Target, an AraC effector-binding domain-containing protein from Eubacteriales: MKAKIVTLEKANMMGIVYRGKNENNEIPAMWEVFNKRFKEIPNPDMRAFYGLCYGFESGGSFSYMAGLAVDQFETIPNGMEVVERPASKYAVFTFKDKMDKIGQFWDEIYRTYLKENDLTAITGMTFEYYDERFEKTGECDIYIPVL

Starting binder: MEDFFEDFEDLDPEEYREQFERIIRRLREMEKDDEDVQEVLDELEKIFDELDPDEYKEFFEFFIGALRMSRQYKGLLATLTMLLLYLKNR

Predicted starting complex, target first:
Amino acid sequence: MKAKIVTLEKANMMGIVYRGKNENNEIPAMWEVFNKRFKEIPNPDMRAFYGLCYGFESGGSFSYMAGLAVDQFETIPNGMEVVERPASKYAVFTFKDKMDKIGQFWDEIYRTYLKENDLTAITGMTFEYYDERFEKTGECDIYIPVL
Amino acid sequence: MEDFFEDFEDLDPEEYREQFERIIRRLREMEKDDEDVQEVLDELEKIFDELDPDEYKEFFEFFIGALRMSRQYKGLLATLTMLLLYLKNR
Repeated sequence: MKAKIVTLEKANMMGIVYRGKNENNEIPAMWEVFNKRFKEIPNPDMRAFYGLCYGFESGGSFSYMAGLAVDQFETIPNGMEVVERPASKYAVFTFKDKMDKIGQFWDEIYRTYLKENDLTAITGMTFEYYDERFEKTGECDIYIPVL
Repeated sequence: MEDFFEDFEDLDPEEYREQFERIIRRLREMEKDDEDVQEVLDELEKIFDELDPDEYKEFFEFFIGALRMSRQYKGLLATLTMLLLYLKNR
């Protein structure tokens, strides 16, 4: 699959963060909570929803945020957090399949697609990007930080 | 993979090593035809072999975290590769 290459400046993301052990269905359940609560976020950029994966932490947890981009975060709703998406160059791959196939698509990015585009993944924040295409055509984008 | 996610509290370093080796052996068998996964597992074992025993708990917790992510969200290769990138650049 051919990558689109974009360079994004840093941005603030506000949302609900999961940091548990992710034993069963916690990330899907968190999205259900977020879908009921995202309207509490003040003045968000509503062009897309983000699923951001970042941080490895002691205790066998990682951070996953369901969130929106915001210009300011002086008001943070109870149980929500703000994280900075770092400035980075990204490889962007479009996913269009049943959501239970997204894991296999992530594997194909690292197995095949990055190599086909002569791209080198770096450590950092990876994310899913859900805009109006997701409801219209079932498409979402996967962002991978690259050199 | 359900047995990979038992709670591993209060283990000594030798027990963490034994659990890591058990899980690696299971992953190698499950993914025996996947050369890319085998290569990532080789790199993880190499990192583990260079650790001091007082580092085993933290490493094991990161390793289990990646496996949990792979079960519910990303694939096994993607999550282990991201773990390798993190470990090599910390």

On one side of the site, target Cys53, Phe56, Phe62 and the turn around Gly59 meet binder helix 3. On the other, a target helix bearing Gly103, Trp106, Asp107, Tyr110 and Arg111 meets binder helix 4 and the loop before it. All structures and binding effects here are computed predictions, not experimental measurements.

Each mutant is compared with the parent sequence, the best design so far.

## Mutant 1

Is changing binder leucine 85 to methionine positive, negative or null for affinity?

Result: Strongly negative, the prediction suggests. Leu85, on helix 4, rests against target Ala121, Ile122 and Thr123. Methionine stays by this loop, but binder Leu83 and Tyr86 lose target Phe56. The longer side chain may shift the helix, outweighing a new salt bridge from binder Arg68 to target Glu23.

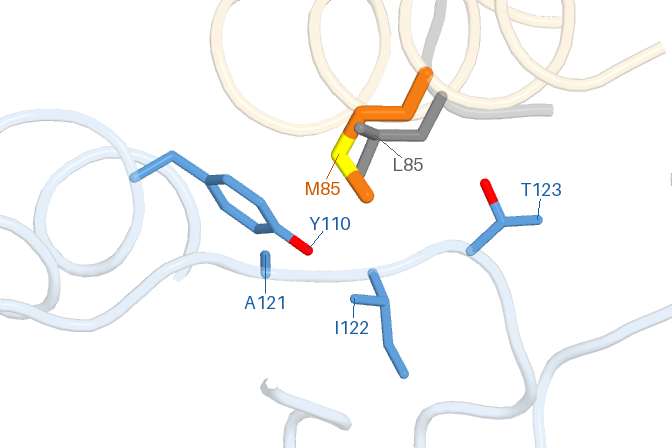
Leucine 85 to methionine near target Ala121, Ile122 and Thr123, with the old side chain gray, the new one orange and target residues blue. These views use one predicted model apiece and draw its polar contacts as dashes; the text goes by what most predictions agree on, which may be fewer bonds.

## Mutant 2

Could changing binder leucine 85 to glutamate weaken the interaction?

Result: Yes, it is predicted to weaken it. Glutamate keeps target Ala121 but gives up Ile122 and Thr123. A charged group probably suits this largely nonpolar patch poorly.

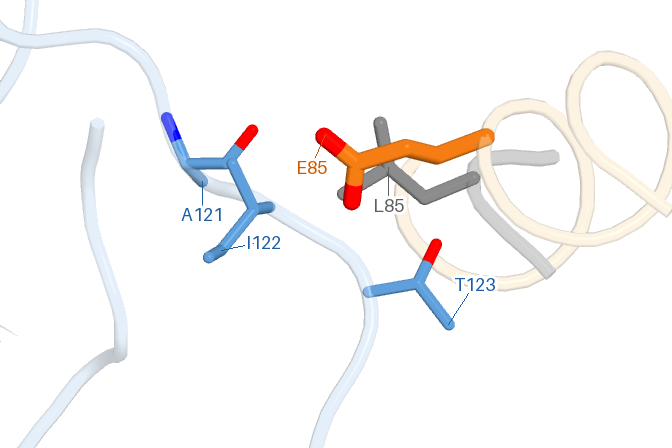
Leucine 85 to glutamate, beside target Ala121, Ile122 and Thr123.

## Mutant 3

Should changing binder methionine 69 to isoleucine, arginine 71 to leucine and tyrosine 86 to glutamine leave binding intact, or alter it?

Result: Predicted binding changes greatly, for the worse. The complex cannot be modelled reliably. In the parent, Met69 lies against target Cys53 and Phe62, and Tyr86 against Phe56, while Arg71 has no stable partner. Disturbed hydrophobic packing is a plausible cause.

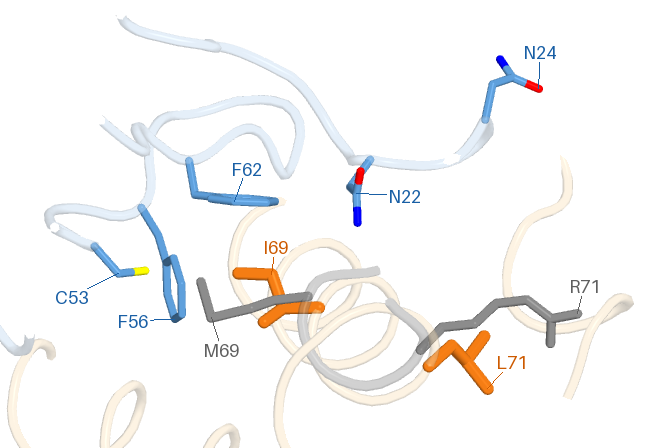
Methionine 69 to isoleucine and arginine 71 to leucine, near target Asn22, Cys53 and Phe62.

## Mutant 4

Is the binder likely to be stickier after changing methionine 69 to phenylalanine, leucine 77 to isoleucine and tyrosine 86 to arginine?

Result: No, it is expected to be far less sticky. No dependable binding arrangement emerges. Positions 69 and 86 again change together, now with Leu77, which lay against target Asp107 and Arg111. A bulky ring, altered branching or added charge could each be responsible.

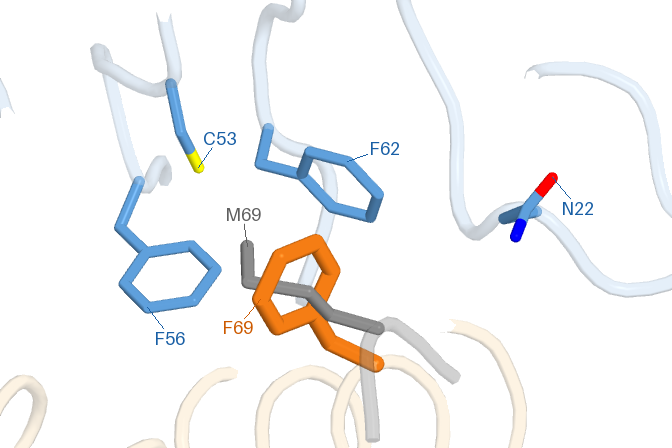
Methionine 69 to phenylalanine, near target Cys53, Phe56 and Phe62.

## Mutant 5

Is it true that changing binder leucine 83 to glutamate leaves binding unaffected?

Result: No, predicted binding drops sharply. Leu83, on helix 4, covers target Phe56, and this edit alone leaves the binder's placement uncertain. Burying a carboxylate against an aromatic ring probably costs too much lost hydration.

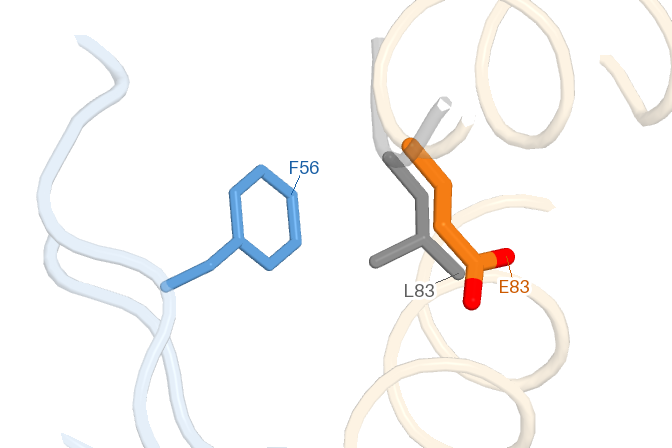
Leucine 83 to glutamate, beside target Phe56.

## Mutant 6

Is changing binder lysine 74 to tryptophan, leucine 77 to tyrosine and leucine 83 to glutamate positive, negative or null for affinity?

Result: Strongly negative, as modelled. No reliable complex is found. The parent's Lys74 lies along target Trp106 and hydrogen bonds to Thr126. Glu83 is already damaging alone, so we learn only that the new rings do not rescue it.

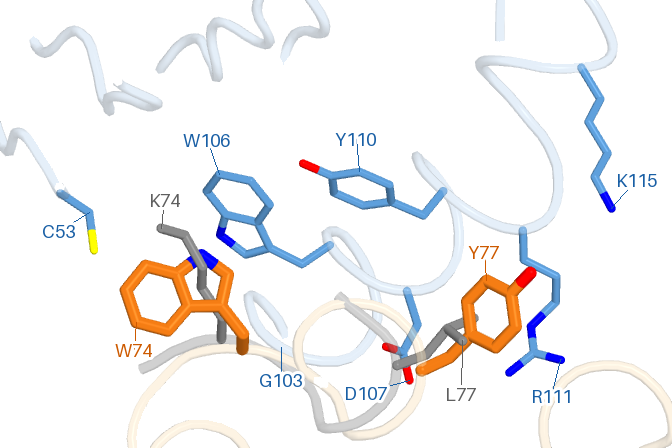
Lysine 74 to tryptophan and leucine 77 to tyrosine, near target Trp106, Asp107 and Arg111.

## Mutant 7

Could changing binder arginine 68 to asparagine weaken the interaction?

Result: Unlikely; it is predicted to strengthen it. Arg68, on helix 3, holds a positive charge near target Lys21. Neutral asparagine keeps that contact and hydrogen bonds to target Asn22 through its own backbone, and to the backbone of target Gly60. Relieved repulsion and these bonds probably outweigh the lost bond from binder Lys74 to target Thr126. This mutant becomes the parent sequence.

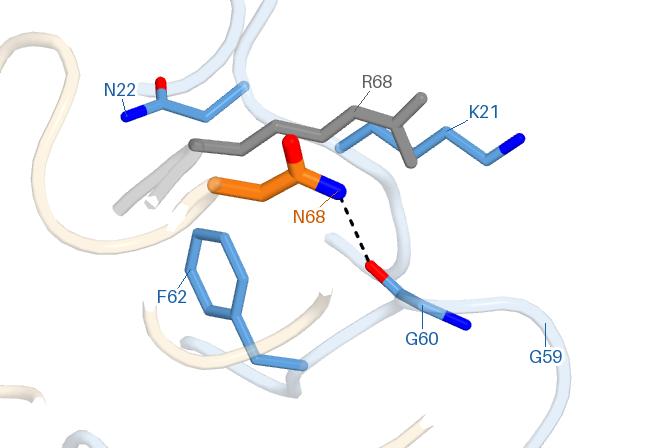
Arginine 68 to asparagine, near target Lys21, Asn22 and Gly60.

## Mutant 8

Should changing binder glutamate 61 to alanine leave binding intact, or alter it?

Result: Expect a large predicted change for the worse. Glu61, on helix 3, lies across target Ser58 and Gly59 and hydrogen bonds to the Gly59 backbone. Alanine merely touches Gly59, and binder Ile64 and Asn68 lose target Gly60. A long polar side chain seems to steady the helix against this turn.

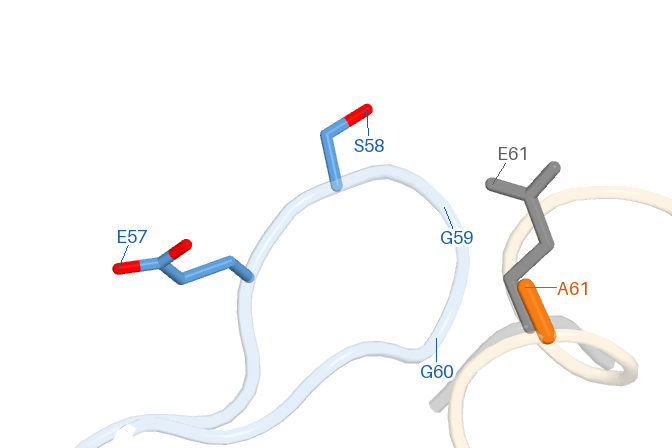
Glutamate 61 to alanine, beside target Ser58, Gly59 and Gly60.

## Mutant 9

Is the binder likely to be stickier after changing glycine 65 to alanine, threonine 79 to alanine and asparagine 89 to serine?

Result: Yes, stickier in the prediction. Where glycine only grazed the target, Ala65 settles against Gly60 and Ser61. Ala79 brushes target Phe56, and Ser89 keeps the contact with Thr123. The methyl at 65 may fill a gap and stabilize helix 3, though no edit is tested alone. All three carry forward in the new parent sequence.

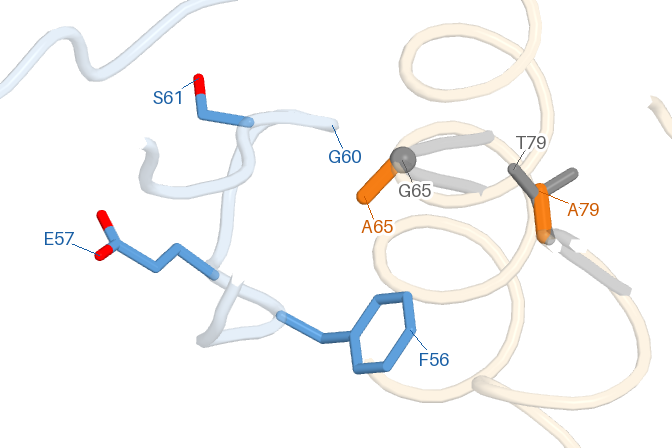
Glycine 65 to alanine and threonine 79 to alanine, near target Phe56, Gly60 and Ser61.

## Mutant 10

Is it true that changing binder glutamate 61 to glutamine, lysine 74 to asparagine and alanine 78 to valine leaves binding unaffected?

Result: Yes, predicted binding is essentially unaffected. Gln61 still spans target Ser58 and Gly59 without the hydrogen bond, suggesting that its reach matters more than charge. Asn74 trades target Trp106 and Thr126 for Gly103, while Val78 stays against Trp106 and Tyr110. The parent sequence is kept.

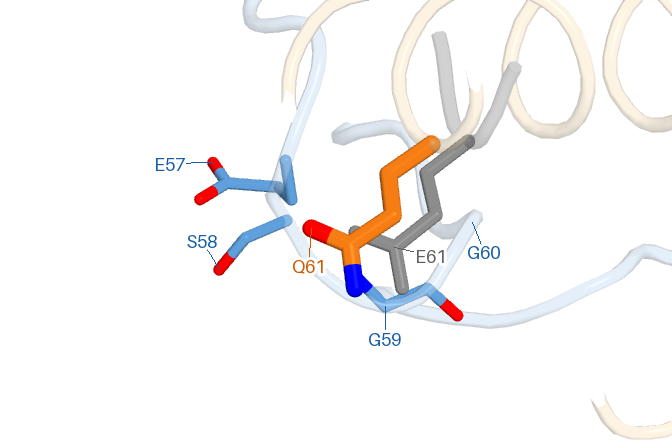
Glutamate 61 to glutamine, beside target Ser58 and Gly59.

## Mutant 11

Is changing binder aspartate 34 to glutamate, alanine 78 to glycine and leucine 83 to glutamine positive, negative or null for affinity?

Result: The prediction is strongly negative. The binder has no trustworthy placement. Glu34 retains the charge that paired with target Arg111, so likelier causes are losing the methyl against target Trp106 and Tyr110, or putting a polar group by Phe56.

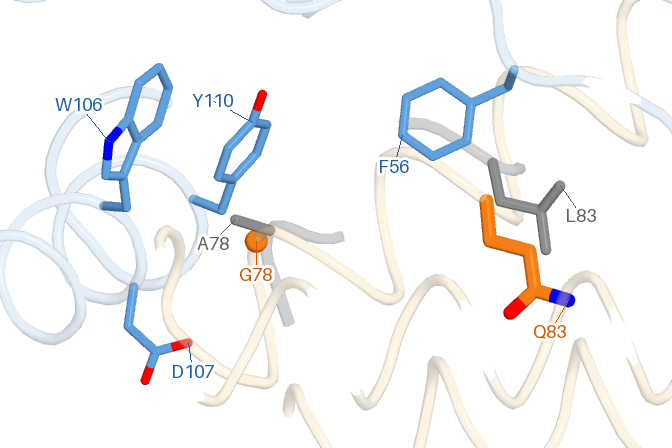
Alanine 78 to glycine and leucine 83 to glutamine, near target Phe56, Trp106 and Tyr110.

## Mutant 12

Could changing binder isoleucine 64 to methionine, methionine 69 to leucine and leucine 83 to asparagine weaken the interaction?

Result: Yes, weaker binding is predicted. Met64 loosens from target Gly60. Leu69 keeps target Cys53 and Phe62 but loses Phe56, which Asn83 only skims. Thinner cover over that ring may explain the decline.

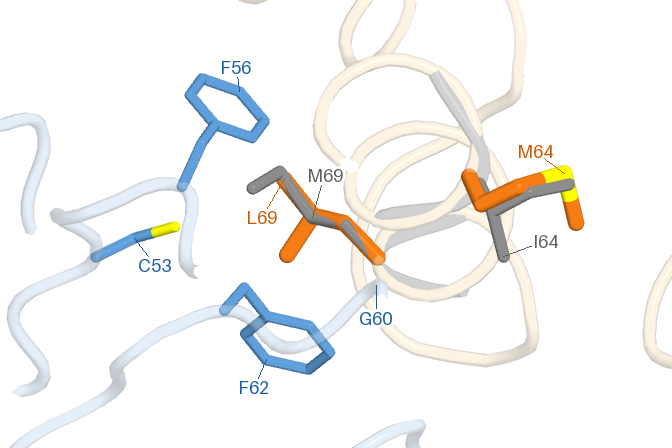
Methionine 69 to leucine and isoleucine 64 to methionine, near target Cys53, Phe56, Gly60 and Phe62.

## Mutant 13

Should changing binder asparagine 68 to serine, alanine 78 to glycine and tyrosine 86 to phenylalanine leave binding intact, or alter it?

Result: It changes for the worse, as computed. Ser68 touches target Lys21 and Phe62 but lacks the bond to Gly60. Gly78 keeps its backbone bond to target Asp107 but loses Trp106 and Tyr110. Phe86 still meets target Phe56, so the other edits look more suspect.

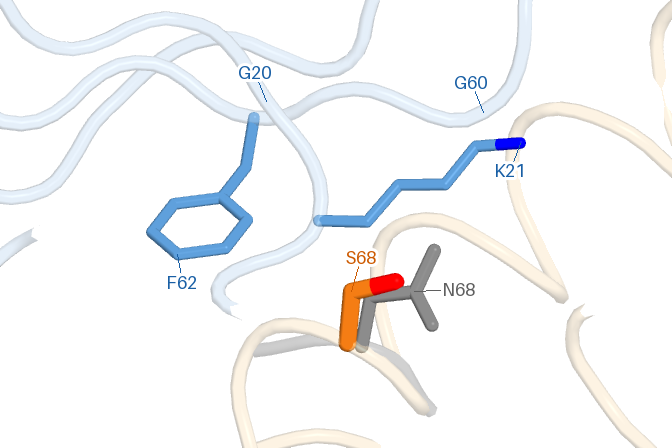
Asparagine 68 to serine, near target Lys21, Gly60 and Phe62.

## Mutant 14

Is the binder likely to be stickier after changing glutamate 61 to leucine, alanine 66 to methionine and leucine 85 to glycine?

Result: No, far less sticky by prediction. Met66 gains packing against target Phe56, but Leu61 loses Ser58 and Gly59, and Gly85 all but leaves the Ala121 to Thr123 loop. Both losses hit positions already sensitive to single edits, and probably dominate.

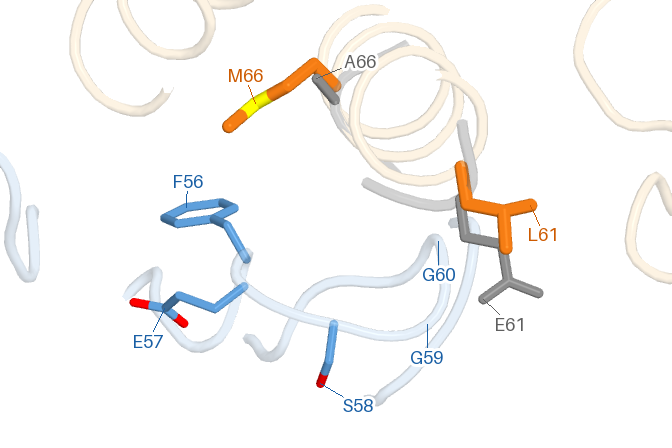
Glutamate 61 to leucine and alanine 66 to methionine, near target Phe56, Ser58 and Gly59.

## Mutant 15

Is it true that changing binder methionine 69 to valine, arginine 71 to histidine and leucine 85 to glutamine leaves binding unaffected?

Result: No, modelled binding falls steeply. The shorter Val69 loses target Cys53 and Phe56, keeping Phe62. His71 gives up the salt bridge that Arg71 makes with target Glu23 in the current parent. Gln85, like glutamate, reaches only target Ala121. Each loss may contribute.

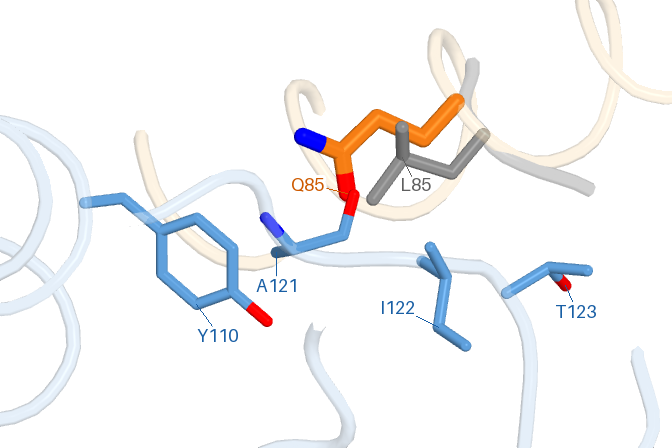
Leucine 85 to glutamine, beside target Ala121, Ile122 and Thr123.

## Mutant 16

Is changing binder glycine 75 to valine positive, negative or null for affinity?

Result: Strongly negative in the prediction. Gly75, in the loop before helix 4, makes a backbone-to-backbone hydrogen bond with target Gly103. Valine touches Gly103 but loses the bond, and binder Tyr73 loses its own Gly103 bond and its contact with target Tyr64. The branched side chain probably holds the backbones apart or distorts the loop.

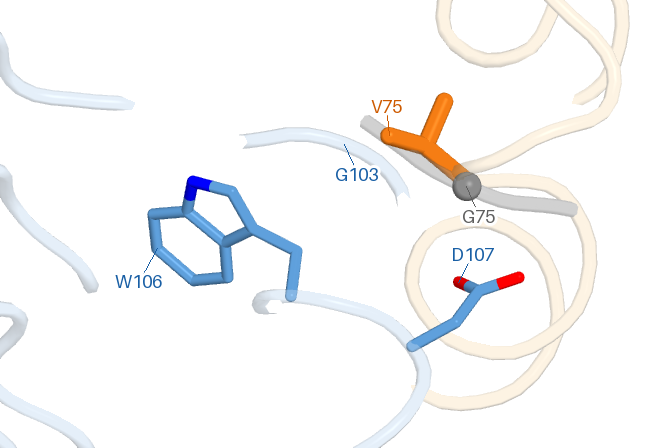
Glycine 75 to valine, near target Gly103, Trp106 and Asp107.

## Mutant 17

Could changing binder phenylalanine 5 to aspartate, alanine 78 to valine and leucine 83 to methionine weaken the interaction?

Result: Yes, it is expected to weaken it. Yet Asp5 gains a salt bridge with target Lys21, and Val78 and Met83 preserve their predecessors' contacts. The contacts do not explain this outcome.

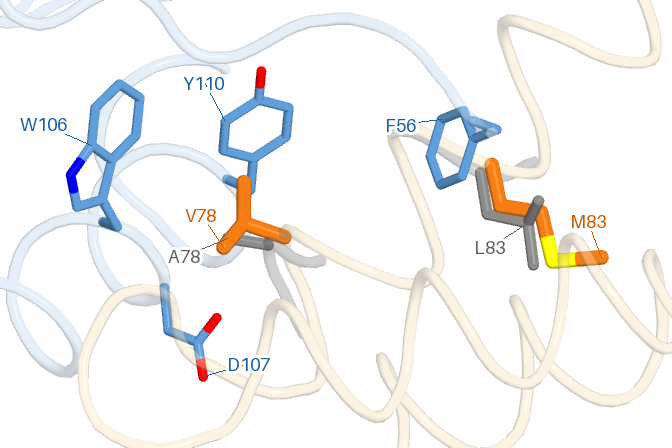
Alanine 78 to valine and leucine 83 to methionine, near target Phe56, Trp106 and Tyr110.

## What this target wants

The best design is mutant 9, with a confidently modelled interface and far better predicted binding than the start. It carries arginine 68 to asparagine, glycine 65 to alanine, threonine 79 to alanine and asparagine 89 to serine.

Final binder: MEDFFEDFEDLDPEEYREQFERIIRRLREMEKDDEDVQEVLDELEKIFDELDPDEYKEFFEFFIAALNMSRQYKGLLAALTMLLLYLKSR

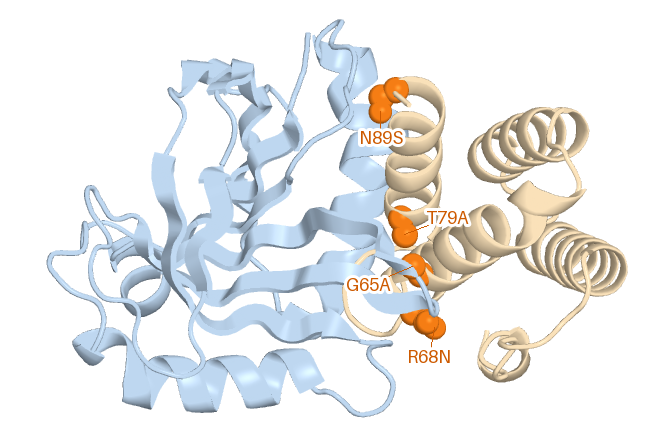
The final complex, with the target pale blue, the binder pale orange and side chains that differ from the start as orange spheres.

The predictions favor hydrophobic cover for target Phe56 from binder Met69, Leu83 and Tyr86, and leucine at binder 85 against target Ala121 to Thr123. Along the target's turn, they favor a long polar side chain at binder 61, neutral asparagine at 68 and, less certainly, alanine at 65.

Against the target's helix, they favor binder Gly75 for close backbone contact and a small nonpolar side chain at 78 beside target Trp106 and Tyr110. The best design also retains salt bridges from binder Asp34 and Asp36 to target Arg111, and from Arg71 to Glu23, though none is tested alone.

The predictions argue against charged or polar groups at binder 83 and 85, methionine at 85, alanine at 61, valine at 75, and arginine at 68 beside target Lys21.